# Seminar Notes: Editing a Nanobody Against the Mini-circle Protein

The target is the Mini-circle protein, and the sequence shown may be only one domain of it.

Target sequence: MTATTTTPRTAPEAPDAPSAPDSRGALDAERTDLLAALATARAALTGTVRGLDDEQAGRRPTVSALCPGGLVKHVASMEETWLRFVVQGPSAMSFDLPDGVTWSDLKAGTAREIPQWAIDHQSDFRMRPGETLAGILERYEEVAARSEQVIASVPDLSATQPLPDAPWSEPGAVLSVRGVLMHVITETAQHAGHADILRETLDGRTST

The binder is a nanobody, a single antibody domain whose three loops, CDR1 to CDR3, do most of the touching.

Starting binder sequence: EVQLVESGGGLVQAGGSLRLSCVASGITISGGLMAWYRQPPGNERDWVATIYRRFPFYADSVKGRFTVSRDNAKNTLYLQMNSLEPEDTATYYCWDFDWEIWGQGTLVTVSS

The two are predicted to dock like this:
């Protein structure tokens, strides 16, 4: 489907091969396979919510607090954040902490109310008032398109970035572009499985 | 039939300790956002402590004396209350953010 074009080719070509692939950019087989796997995982997830209205997408039909629309919303945000990490490194994963507040300050617990970052972080898994499934799906399509542009443009899938210095990260840990993609594929597929069970519970449909 | 049921309240002298339990049924509490609140006699409910994933947070009035924890295998939230003061006298409620439900409460009375 795709190939990478560089300097003019001097090696013997296959007989009858068409020339001039410049207008279509080329991807190697690894990028093609990884992007296809990610697209497959995305389609599995979005397929589970097909035909739901906004009320159904926000329902939590099992013992879990997961809902179909919230899973799509979370996966879209997760993919966007990780692909920004590929480009920017750990600064792409900074949380909205107030100026001068550290993770240690939040762990020490001086707030009068439940910390807002915890509310915001967990709210990523829910549909908020005013959100629609259609809007969430539209944003996910935009994120997916940006992700594919990033992966097509990076020079080397083996390039690494340091993980952010946060409580859940090992000090000094790094992750490659390939590793990021594999993580995004894995989490998307896992949540597609969760959403499939939610959908079955709602109205008996399954993708499998 | 989602429920939170608190237990472990009682009468205790100042300086004493109690451990409250909140057992969830019909939902899983694993990894979610849960909190303890308390309602002193004749007053509004006040936030006491929160747990989100494994990260605890505390109101200033209880920091260093109370510990919130969660046992996922038992689907239970705990509040360990040490160095109790008469001002801690209240009905204690657990609350789940995602399901927006409260337990019925357990009374803690701290005598002078």
């Amino acid at each position: 489907m795709t190939a990478t074009t560089t300097t003019p080719r001097t090696a013997p070509e296959a007989p009858d091969a068409p020339s001039a692939p410049d207008s279509r950019g080329a991807l190697d087989a690894e990028r093609t396979d990884l992007l296809a796997a990610l697209a497959t995982a995305r389609a599995a997830l979005t397929g589970t919510v097909r035909g739901l209205d906004d009320e159904q997408a926000g329902r939590r039909p099992t013992v879990s607090a997961l809902c179909p629309g919230g899973l799509v919303k979370h996966v879209a945000s997760m993919e966007e954040t990780w692909l920004r990490f590929v480009v920017q490194g750990p600064s792409a994963m900074s949380f909205d902490l107030p100026d001068g507040v550290t993770w240690s300050d939040l762990k020490a617990g001086t707030a009068r109310e439940i910390p807002q970052w915890a509310i915001d972080h967990q709210s990523d898994f829910r549909m908020r008032p005013g959100e629609t499934l259609a809007g969430i799906l539209e944003r996910y399509e935009e994120v997916a398109a940006r992700s594919e542009q990033v992966i097509a443009s990076v020079p080397d899938l083996s390039a690494t970035q340091p993980l952010p210095d946060a409580p859940w990260s090992e000090p000094g840990a790094v992750l490659s572009v390939r590793g990021v993609l594999m993580h995004v594929i894995t989490e998307t597929a896992q949540h597609a499985g969760h959403a499939d069970i939610l959908r079955e519970t709602l109205d008996g449909r399954t993708s499998t | 039939e989602v429920q939170l049921v608190e237990s472990g309240g009682g009468l205790v002298q100042a300086g004493g300790s109690l451990r409250l339990s909140c057992v969830a049924s019909g939902i899983t509490i694993s990894g979610g956002l849960m909190a303890w609140y308390r309602q002193p006699p004749g007053n509004e409910r006040d936030w006491v402590a929160t747990i989100y994933r494994r990260f605890p947070f505390y109101a200033d009035s209880v920091k260093g004396r109370f510990t919130v924890s969660r046992d996922n295998a038992k689907n239970t939230l705990y509040l360990q209350m040490n160095s109790l003061e008469p001002e801690d006298t209240a009905t204690y409620y657990c609350w789940d953010f995602d399901w927006e439900i409260w337990g019925q409460g357990t009374l803690v009375t701290v005598s002078s």

Residues are numbered sequentially along each chain, not by an antibody scheme. The site joins a helical stretch of the target, including Trp117, Ala118, Ile119, His121 and Gln122, to loops holding Arg60, Val63 to Ala65, Ala111 to Pro115, Arg126 and Trp168. It is greasy in the middle, with arginines around it. The structures and the binding changes described here were all computed by a model; none was measured. Each mutant was built on the best design so far, the template.

1. The first mutant carried Gly26 to His, Leu33 to Lys, Tyr52 to His and Asp98 to Glu. In the template, Gly26 only grazed target Val63, and Leu33 lay on target Ile114, Ala118 and Ile119. Tyr52 covered Trp117, Ala118, His121 and Gln122, hydrogen-bonding to the last two. Asp98 bonded to Gln122 and, through its backbone, to Arg60. Together the edits were predicted to be strongly destabilizing for binding, and the template stayed. The model could not settle on a placement, so there were no new contacts to read. A charged lysine among greasy residues is one likely culprit, but four edits came at once.

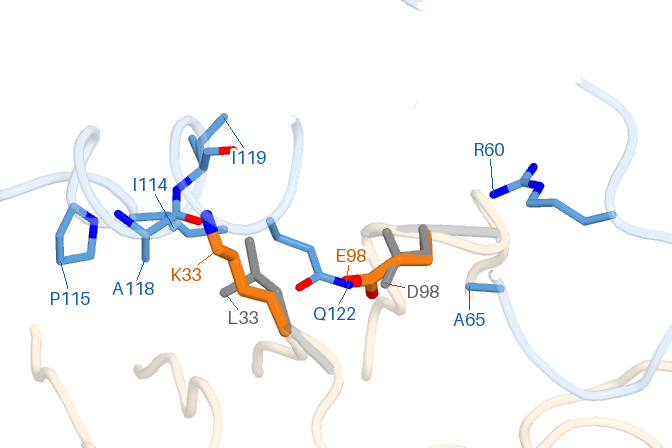
Close-up of Asp98 to Glu and Leu33 to Lys laid onto the template's pose, with the old side chains gray, the new ones orange and target residues such as Arg60, Ile114, Ala118 and Gln122 blue. Only one of the repeated predictions is pictured each time, with dashes for its possible hydrogen bonds; the text goes by what most predictions agree on, which may be fewer bonds.

2. Next came Thr28 to Ser and Phe55 to Tyr. Thr28 shared a backbone-to-backbone hydrogen bond with target Val63 and touched Ser64; Phe55 packed against Lys107, Pro167 and Trp168. This pair was predicted to make the binder bind the target better, and the mutant became the template. Ser28 kept the bond to Val63 but let go of Ser64, while Tyr55 kept Pro167 and Trp168 but not Lys107. The contacts, slightly fewer than before, do not explain the gain.

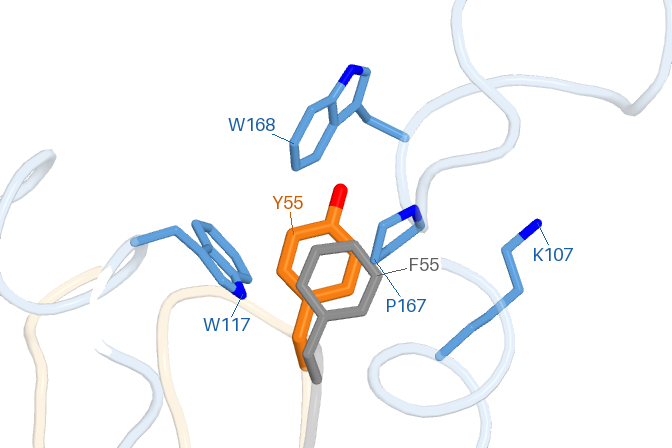
Close-up of Phe55 to Tyr, with target Lys107, Trp117, Pro167 and Trp168.

3. This mutant had Gly31 to Tyr and Ala59 to Phe. Gly31 brushed target Gln122, and Ala59 had no lasting contact. Swapped into the template, the two edits were predicted to boost binding to the target, and they were carried forward. Tyr31 still only brushed Gln122, but Phe59 now lay against Arg112. Nearby, Asp60 gained a backbone-to-backbone hydrogen bond with Ala111, and Lys63 reached Ala108. The new aromatic contact with Arg112 probably helped, though the edits were not tested apart.

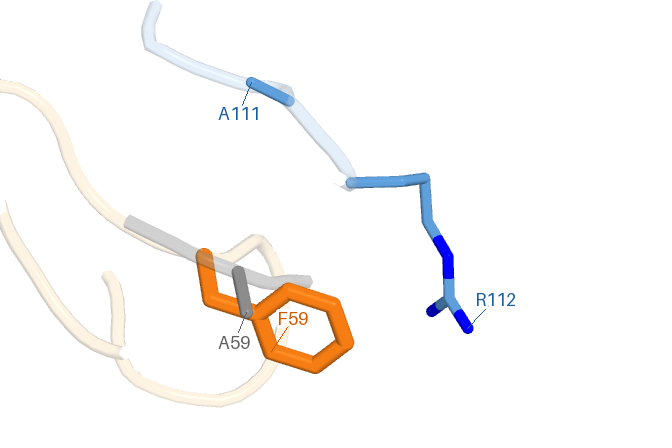
Close-up of Ala59 to Phe, with target Ala111 and Arg112.

4. Here the edits were Ser28 to Pro and Asp98 to Thr. Ser28 held its backbone bond to target Val63. Asp98 now made backbone hydrogen bonds to both Arg60 and Arg126, and also bonded to Gln122. The effect on binding was computed to be strongly negative, so the template was kept. No dependable placement emerged. Threonine has no negative charge to offer two arginines, which may be part of the reason; the proline may be another.

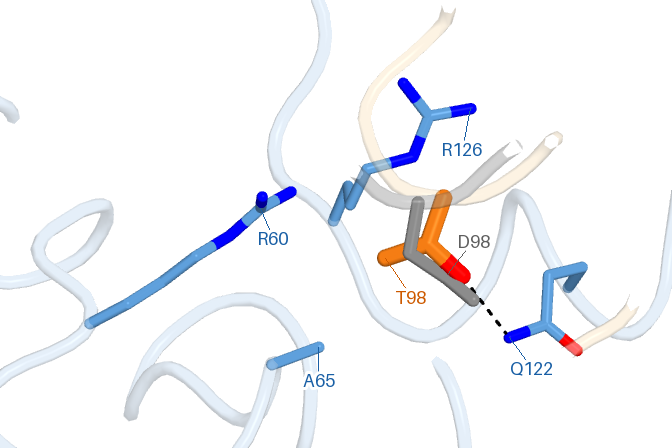
Close-up of Asp98 to Thr, with target Arg60, Ala65, Gln122 and Arg126.

5. Four edits went in: Tyr31 to Gly, Tyr52 to Trp, Phe59 to Ala and Trp99 to Phe. Tyr31 grazed target Gln122, Tyr52 covered the helix from Trp117 to Gln122, Phe59 lay on Arg112, and Trp99 packed on Arg60 and Ala65. With these edits the binder was expected to bind the target far less readily, and they were dropped. Trp52 gained Ile114 but lost His121, Phe99 added Ser64, and Ala59 touched nothing. Trp47 also let go of Ala111 and Glu113. Losing the aromatic contact at Arg112 may have hurt, but the other edits cannot be excluded.

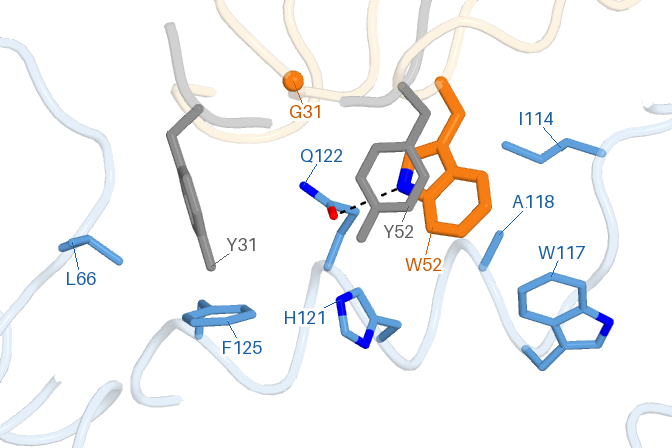
Close-up of Tyr52 to Trp and Tyr31 to Gly, with target Ile114, Trp117, Ala118, His121 and Gln122 among the residues drawn.

6. This mutant combined Ser28 to Lys, Leu33 to Ile, Arg53 to Ile and Asp98 to Ser. Ser28 was bonded to target Val63, Leu33 sat on Ala118 and Ile119, Arg53 skimmed His121, Gln122 and Phe125, and Asp98 bridged Arg60, Arg126 and Gln122. As a result of these edits, much of the affinity toward the target was predicted to be lost. The template did not change. The binder again had no reliable position on the target. Serine, like threonine, lacks the charge of aspartate, a plausible contributor among four.

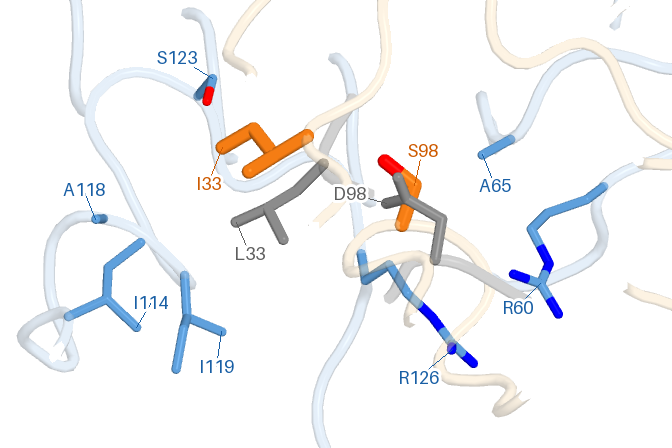
Close-up of Asp98 to Ser and Leu33 to Ile, with target Arg60, Ala118, Ile119 and Arg126 among the residues drawn.

7. The edits were Gly32 to Asn, Tyr52 to Ile, Arg54 to Gly and Pro56 to Thr. Gly32 skimmed target Gln122, and Arg54 skimmed Trp168. Tyr52 packed on Trp117, Ala118, His121 and Gln122 with several hydrogen bonds, and Pro56 touched nothing steadily. The set was predicted to be stabilizing for binding, and this mutant became the template. Ile52 kept only Ala118 and Gln122. Elsewhere, Tyr31 gained a backbone hydrogen bond to Gln122, and Leu33 spread onto Ile114 and Gln122. That fuller greasy contact at Leu33 may have offset the losses at 52, but no single edit can be credited.

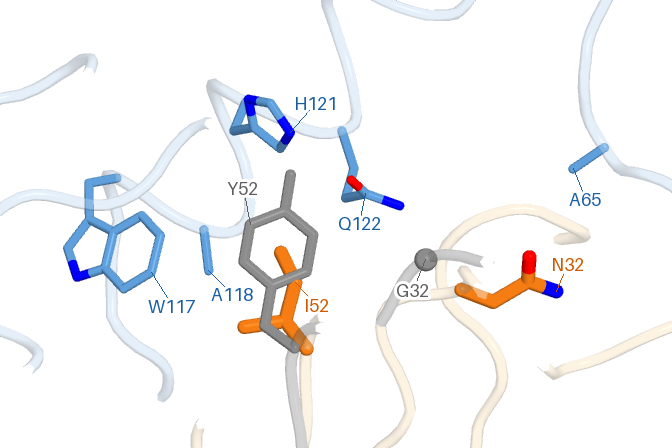
Close-up of Tyr52 to Ile and Gly32 to Asn, with target Ala65, Trp117, Ala118, His121 and Gln122.

8. Ser28 to Asn, Ile52 to Phe, Tyr55 to Phe and Phe59 to Ala came together. Ser28 was bonded to target Val63, Ile52 lay on Ala118 and Gln122, Tyr55 on Trp168, and Phe59 on Arg112. The edits were predicted to make the binder bind the target much worse, and the template held. Asn28 kept its contacts. Phe52 added Trp117, and Phe55 swapped Trp168 for Leu106, Lys107, Trp117 and Pro167, while Ala59 lost Arg112. Phe57 lost Trp117 and Gly109, perhaps because the new rings crowded it.

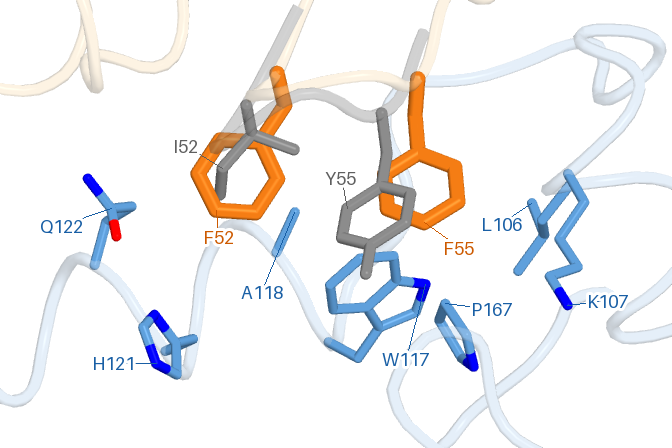
Close-up of Ile52 to Phe and Tyr55 to Phe, with target Leu106, Lys107, Trp117, Ala118 and Pro167 among the residues drawn.

9. This one had Gly26 to Leu, Asn32 to Gln, Trp99 to Glu and Glu100 to Met. Gly26 and Asn32 made only light contact with the target. Trp99 packed on Arg60, Ser64 and Ala65, and Glu100 formed a salt bridge with Arg126. Swapped into the template, the edits were predicted to impair binding to the target severely, and none was kept. The model gave no trustworthy pose. Methionine is uncharged and cannot form that salt bridge, a likely part of the trouble.

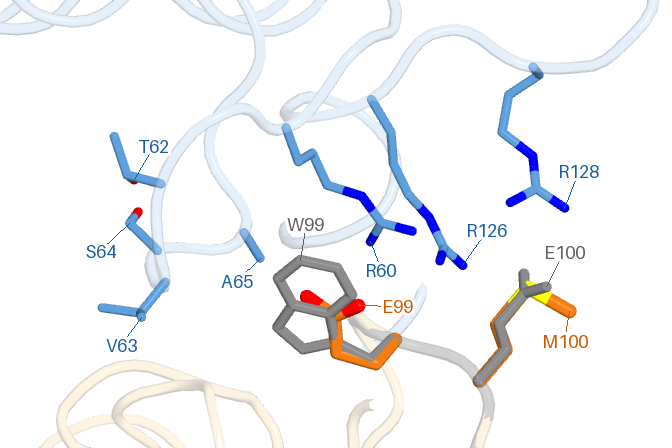
Close-up of Trp99 to Glu and Glu100 to Met laid onto the template's pose, with target Arg60, Ser64, Ala65 and Arg126 among the residues drawn.

10. The edits were Leu33 to Asn and Tyr58 to Thr. Leu33 packed on target Ile114, Ala118, Ile119 and Gln122; Tyr58 made backbone-to-backbone hydrogen bonds with Gly109 and Ala111. The computed effect on binding was heavily negative, and the template remained. Asn33 merely grazed Ala118 and Ile119. Thr58 replaced the paired backbone bonds with one from its side chain to the backbone of Gly109. Polar asparagine probably suits this greasy patch poorly, though Tyr58 changed too.

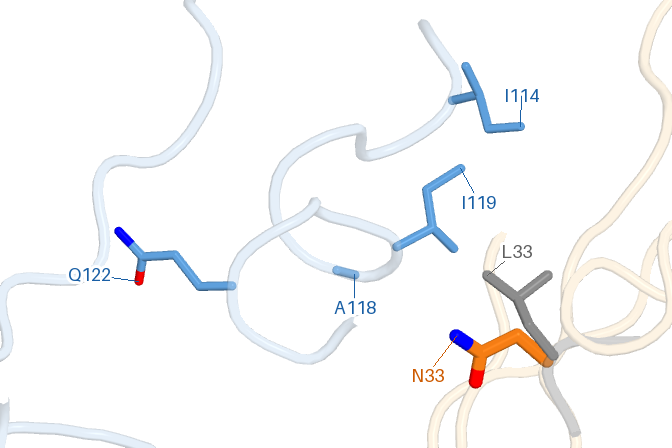
Close-up of Leu33 to Asn, with target Ile114, Ala118, Ile119 and Gln122.

11. Ser28 to Gln, Phe59 to Val, Phe97 to His and Glu100 to Leu were combined. Ser28 was bonded to target Val63, and Phe59 lay on Arg112. Phe97 packed on Ile119, Gln122 and Arg126, with a backbone hydrogen bond to Arg126, and Glu100 held its salt bridge to that same arginine. This binder was expected to bind the target far less readily, and the template was left alone. No firm pose was found. Leucine cannot replace glutamate's charge opposite Arg126, which may account for some of the loss.

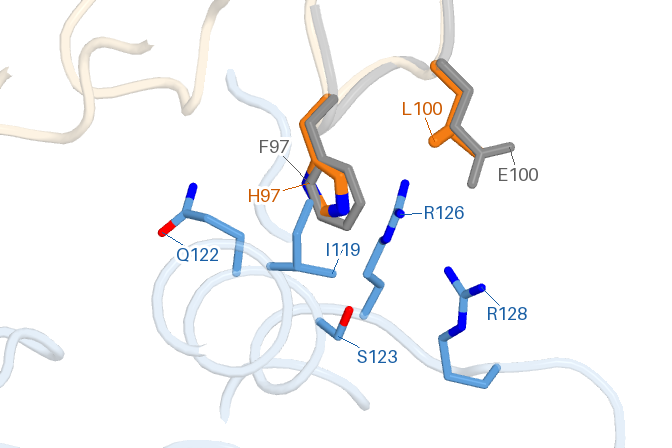
Close-up of Phe97 to His and Glu100 to Leu laid onto the template's pose, with target Ile119, Gln122 and Arg126 among the residues drawn.

12. Only CDR1 changed here: Ser28 to Lys and Asn32 to Met. Ser28 was bonded through its backbone to target Val63, and Asn32 lightly met Ala65 and Gln122. As a result of the two edits, a large share of affinity toward the target was predicted to be lost, so neither went forward. The pose was too uncertain to interpret. The old contacts were modest and do not explain so large a drop.

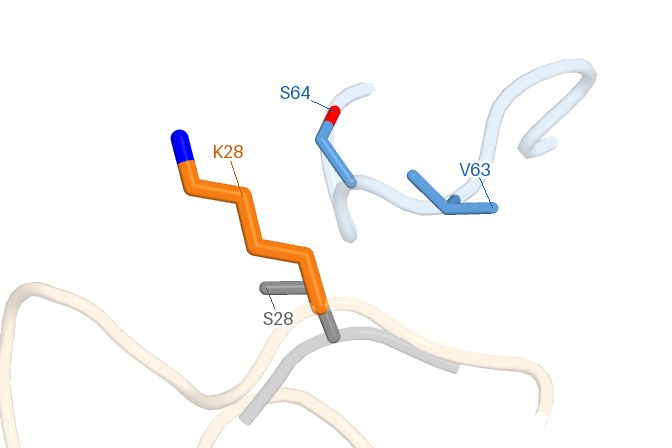
Close-up of Ser28 to Lys, with target Val63 and Ser64.

13. This mutant carried Ser28 to Tyr and Phe57 to Tyr. Ser28 held target Val63, and Phe57 filled a pocket made by Leu106, Gly109, Pro115 and Trp117. The pair was predicted to be strongly destabilizing for binding, and the template stayed in place. Tyr28 kept the contacts of Ser28. Tyr57 kept most of its own, trading Gly109 for Pro167. With so little altered, the contacts explain little; a polar hydroxyl in a greasy pocket is one possible cost.

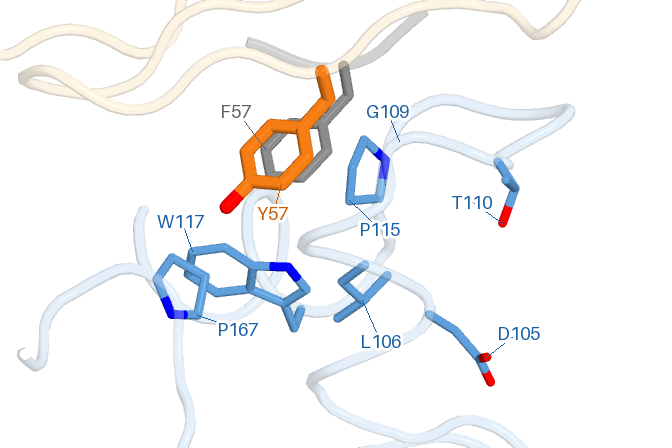
Close-up of Phe57 to Tyr, with target Leu106, Gly109, Pro115, Trp117 and Pro167 among the residues drawn.

14. Tyr55 to Leu was paired with Trp99 to Glu. Tyr55 packed on target Trp168, and Trp99 on Arg60, Ser64 and Ala65. The edits were predicted to make the binder bind the target much worse, and they were set aside. Leu55 touched Trp117 and Trp168, and Glu99 formed a salt bridge with Arg60. Yet the whole pose shifted: Tyr31 moved onto Leu66 and His194, and Ile52 lost Ala118. The new charge pair apparently did not repay the lost tryptophan packing.

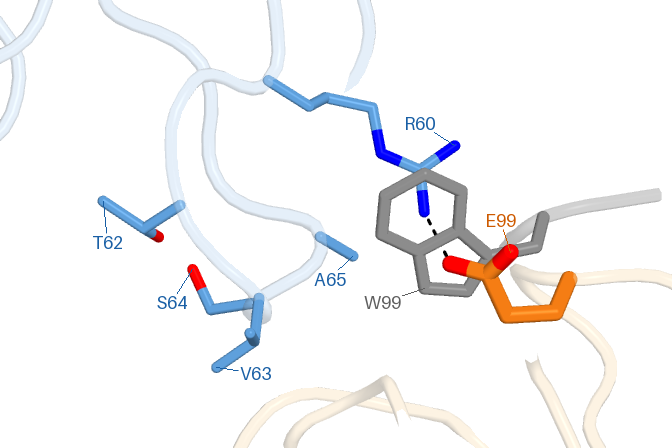
Close-up of Trp99 to Glu, with target Arg60, Val63, Ser64 and Ala65 among the residues drawn.

15. The edits were Thr50 to Ile and Tyr55 to Ala. Thr50 packed on target Ile114, and Tyr55 on Trp168. Swapped into the template, they were predicted to impair binding to the target by a wide margin, and the template was retained. Ile50 still met Ile114, but Ala55 met nothing. Leu33 lost Ile114 and Ile52 lost Gln122, despite new hydrogen bonds from Trp47, Asp60 and Lys63. Alanine is probably too small to cover Trp168, though the bulkier Ile50 may share the blame.

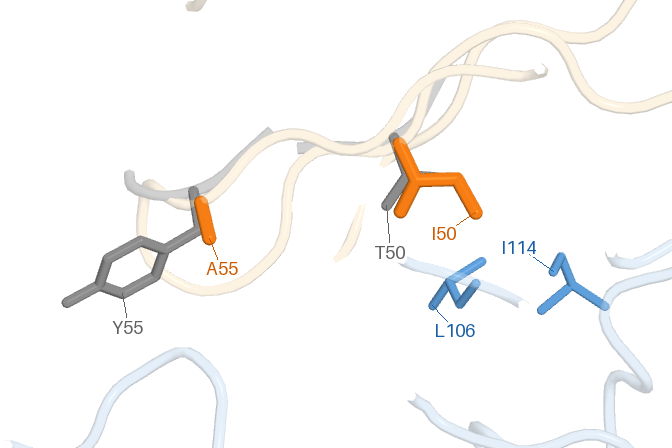
Close-up of Tyr55 to Ala and Thr50 to Ile, with the old binder laid onto the new pose and target Leu106 and Ile114 drawn.

16. Gly26 to Ala, Ile27 to Leu, Phe57 to Leu and Trp99 to Leu were made together. Gly26 and Ile27 skimmed target Val63, Phe57 filled the pocket around Leu106 and Trp117, and Trp99 covered Arg60, Ser64 and Ala65. The effect on binding was predicted to be strongly negative, and the edits were abandoned. Leu57 lost Leu106 and Gly109, Leu99 touched nothing steadily, and Tyr58 lost both backbone bonds. Leucine has no aromatic ring to offer at either position, a plausible shared weakness.

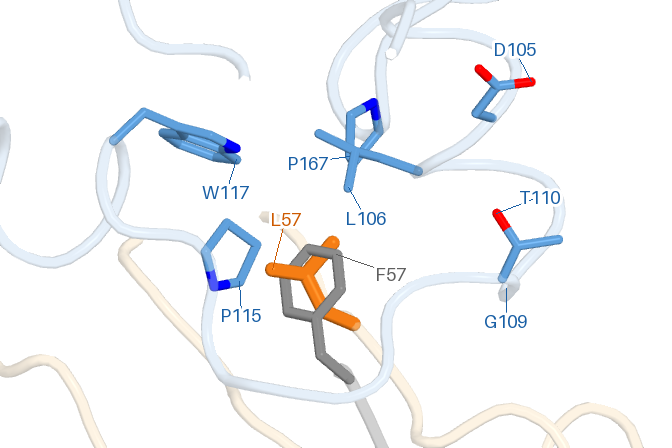
Close-up of Phe57 to Leu, with target Leu106, Gly109, Pro115, Trp117 and Pro167 among the residues drawn.

17. Two tyrosines went in: Ile52 to Tyr and Trp99 to Tyr. Ile52 lay on target Ala118 and Gln122, and Trp99 on Arg60, Ser64 and Ala65. The binder was now expected to bind the target less readily, a plain drop rather than a drastic one, and the template survived. Tyr52 regained Trp117 and His121 with hydrogen bonds, and the side chain of Tyr99 bonded to the backbones of Val63 and Ser64. But Leu33 and Trp95 both lost Ile114. The added polar contacts perhaps did not make up for that greasy packing.

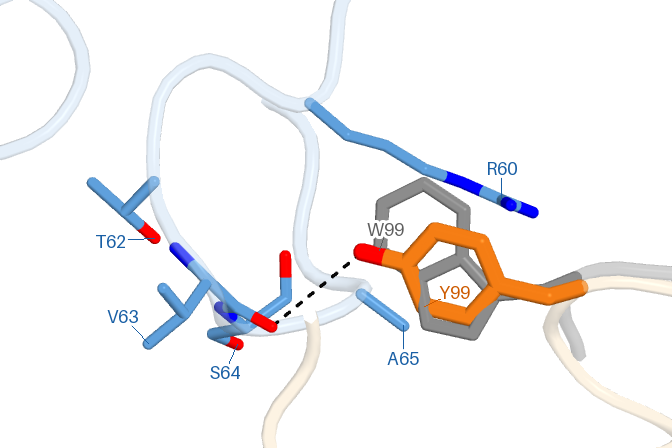
Close-up of Trp99 to Tyr, with target Arg60, Val63, Ser64 and Ala65 among the residues drawn.

18. This mutant had Gly26 to Gln, Ser28 to Glu, Phe57 to Leu and Phe97 to Ser. Gly26 skimmed target Val63 and Ser28 was bonded to it. Phe57 filled its greasy pocket, and Phe97 packed on Ile119, Gln122 and Arg126. As a result of the edits, affinity toward the target was predicted to be largely lost, and the template was unchanged. The binder could not be placed with confidence. Small, polar serine cannot cover what phenylalanine covered, a likely factor among four edits.

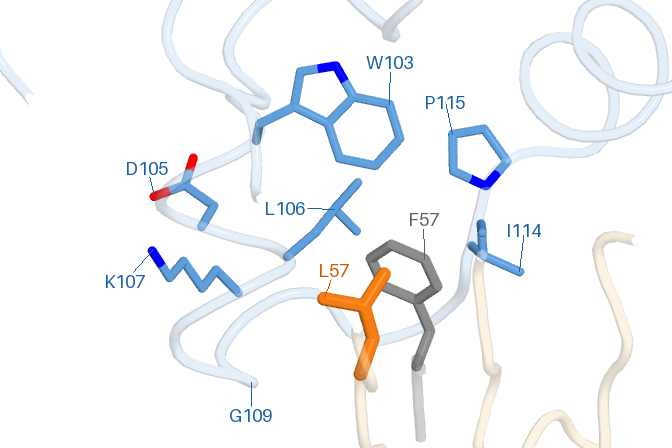
Close-up of Phe57 to Leu, with target Leu106, Gly109, Ile114 and Pro115 among the residues drawn.

The best design overall was therefore mutant 7, predicted to bind far better than the starting binder. It differs from the start by Thr28 to Ser, Gly31 to Tyr, Gly32 to Asn, Tyr52 to Ile, Arg54 to Gly, Phe55 to Tyr, Pro56 to Thr and Ala59 to Phe.

Final binder sequence: EVQLVESGGGLVQAGGSLRLSCVASGISISYNLMAWYRQPPGNERDWVATIIRGYTFYFDSVKGRFTVSRDNAKNTLYLQMNSLEPEDTATYYCWDFDWEIWGQGTLVTVSS

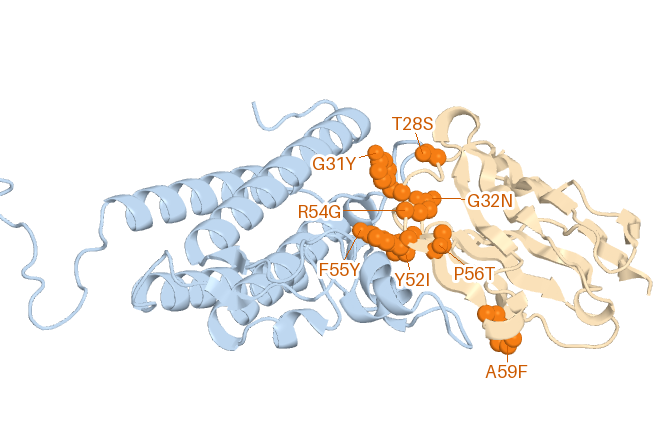
The whole final complex, with the target pale blue, the binder pale orange and the side chains that differ from the start shown as orange spheres.

What does this target want from a binder? The predictions favor a greasy centre: Leu33 over Ile114, Ala118 and Ile119, with Trp47 and Trp95 also on Ile114, and Phe57 in the pocket by Leu106 and Trp117. Around it they favor aromatics: Tyr55 on Trp168, Phe59 on Arg112, Phe97 by Ile119 and Arg126, and Trp99 on Arg60. Acids belong beside the arginines, with Asp98 near Arg60 and Arg126, and Glu100 paired with Arg126. At 52, isoleucine came with a predicted gain, and the larger aromatics tried in its place came with losses. At 28, serine kept the bond to Val63, and every replacement tried on it sat in a losing mutant, even those that kept the bond. The predictions advise against polar or charged residues at 33, shrinking the aromatics at 55, 59 or 97, replacing Trp99, and removing the acids at 98 or 100. Nearly all of this rests on edits made together, so each position is a strong suspect, not a proven cause. More contacts did not always mean better predicted binding, either.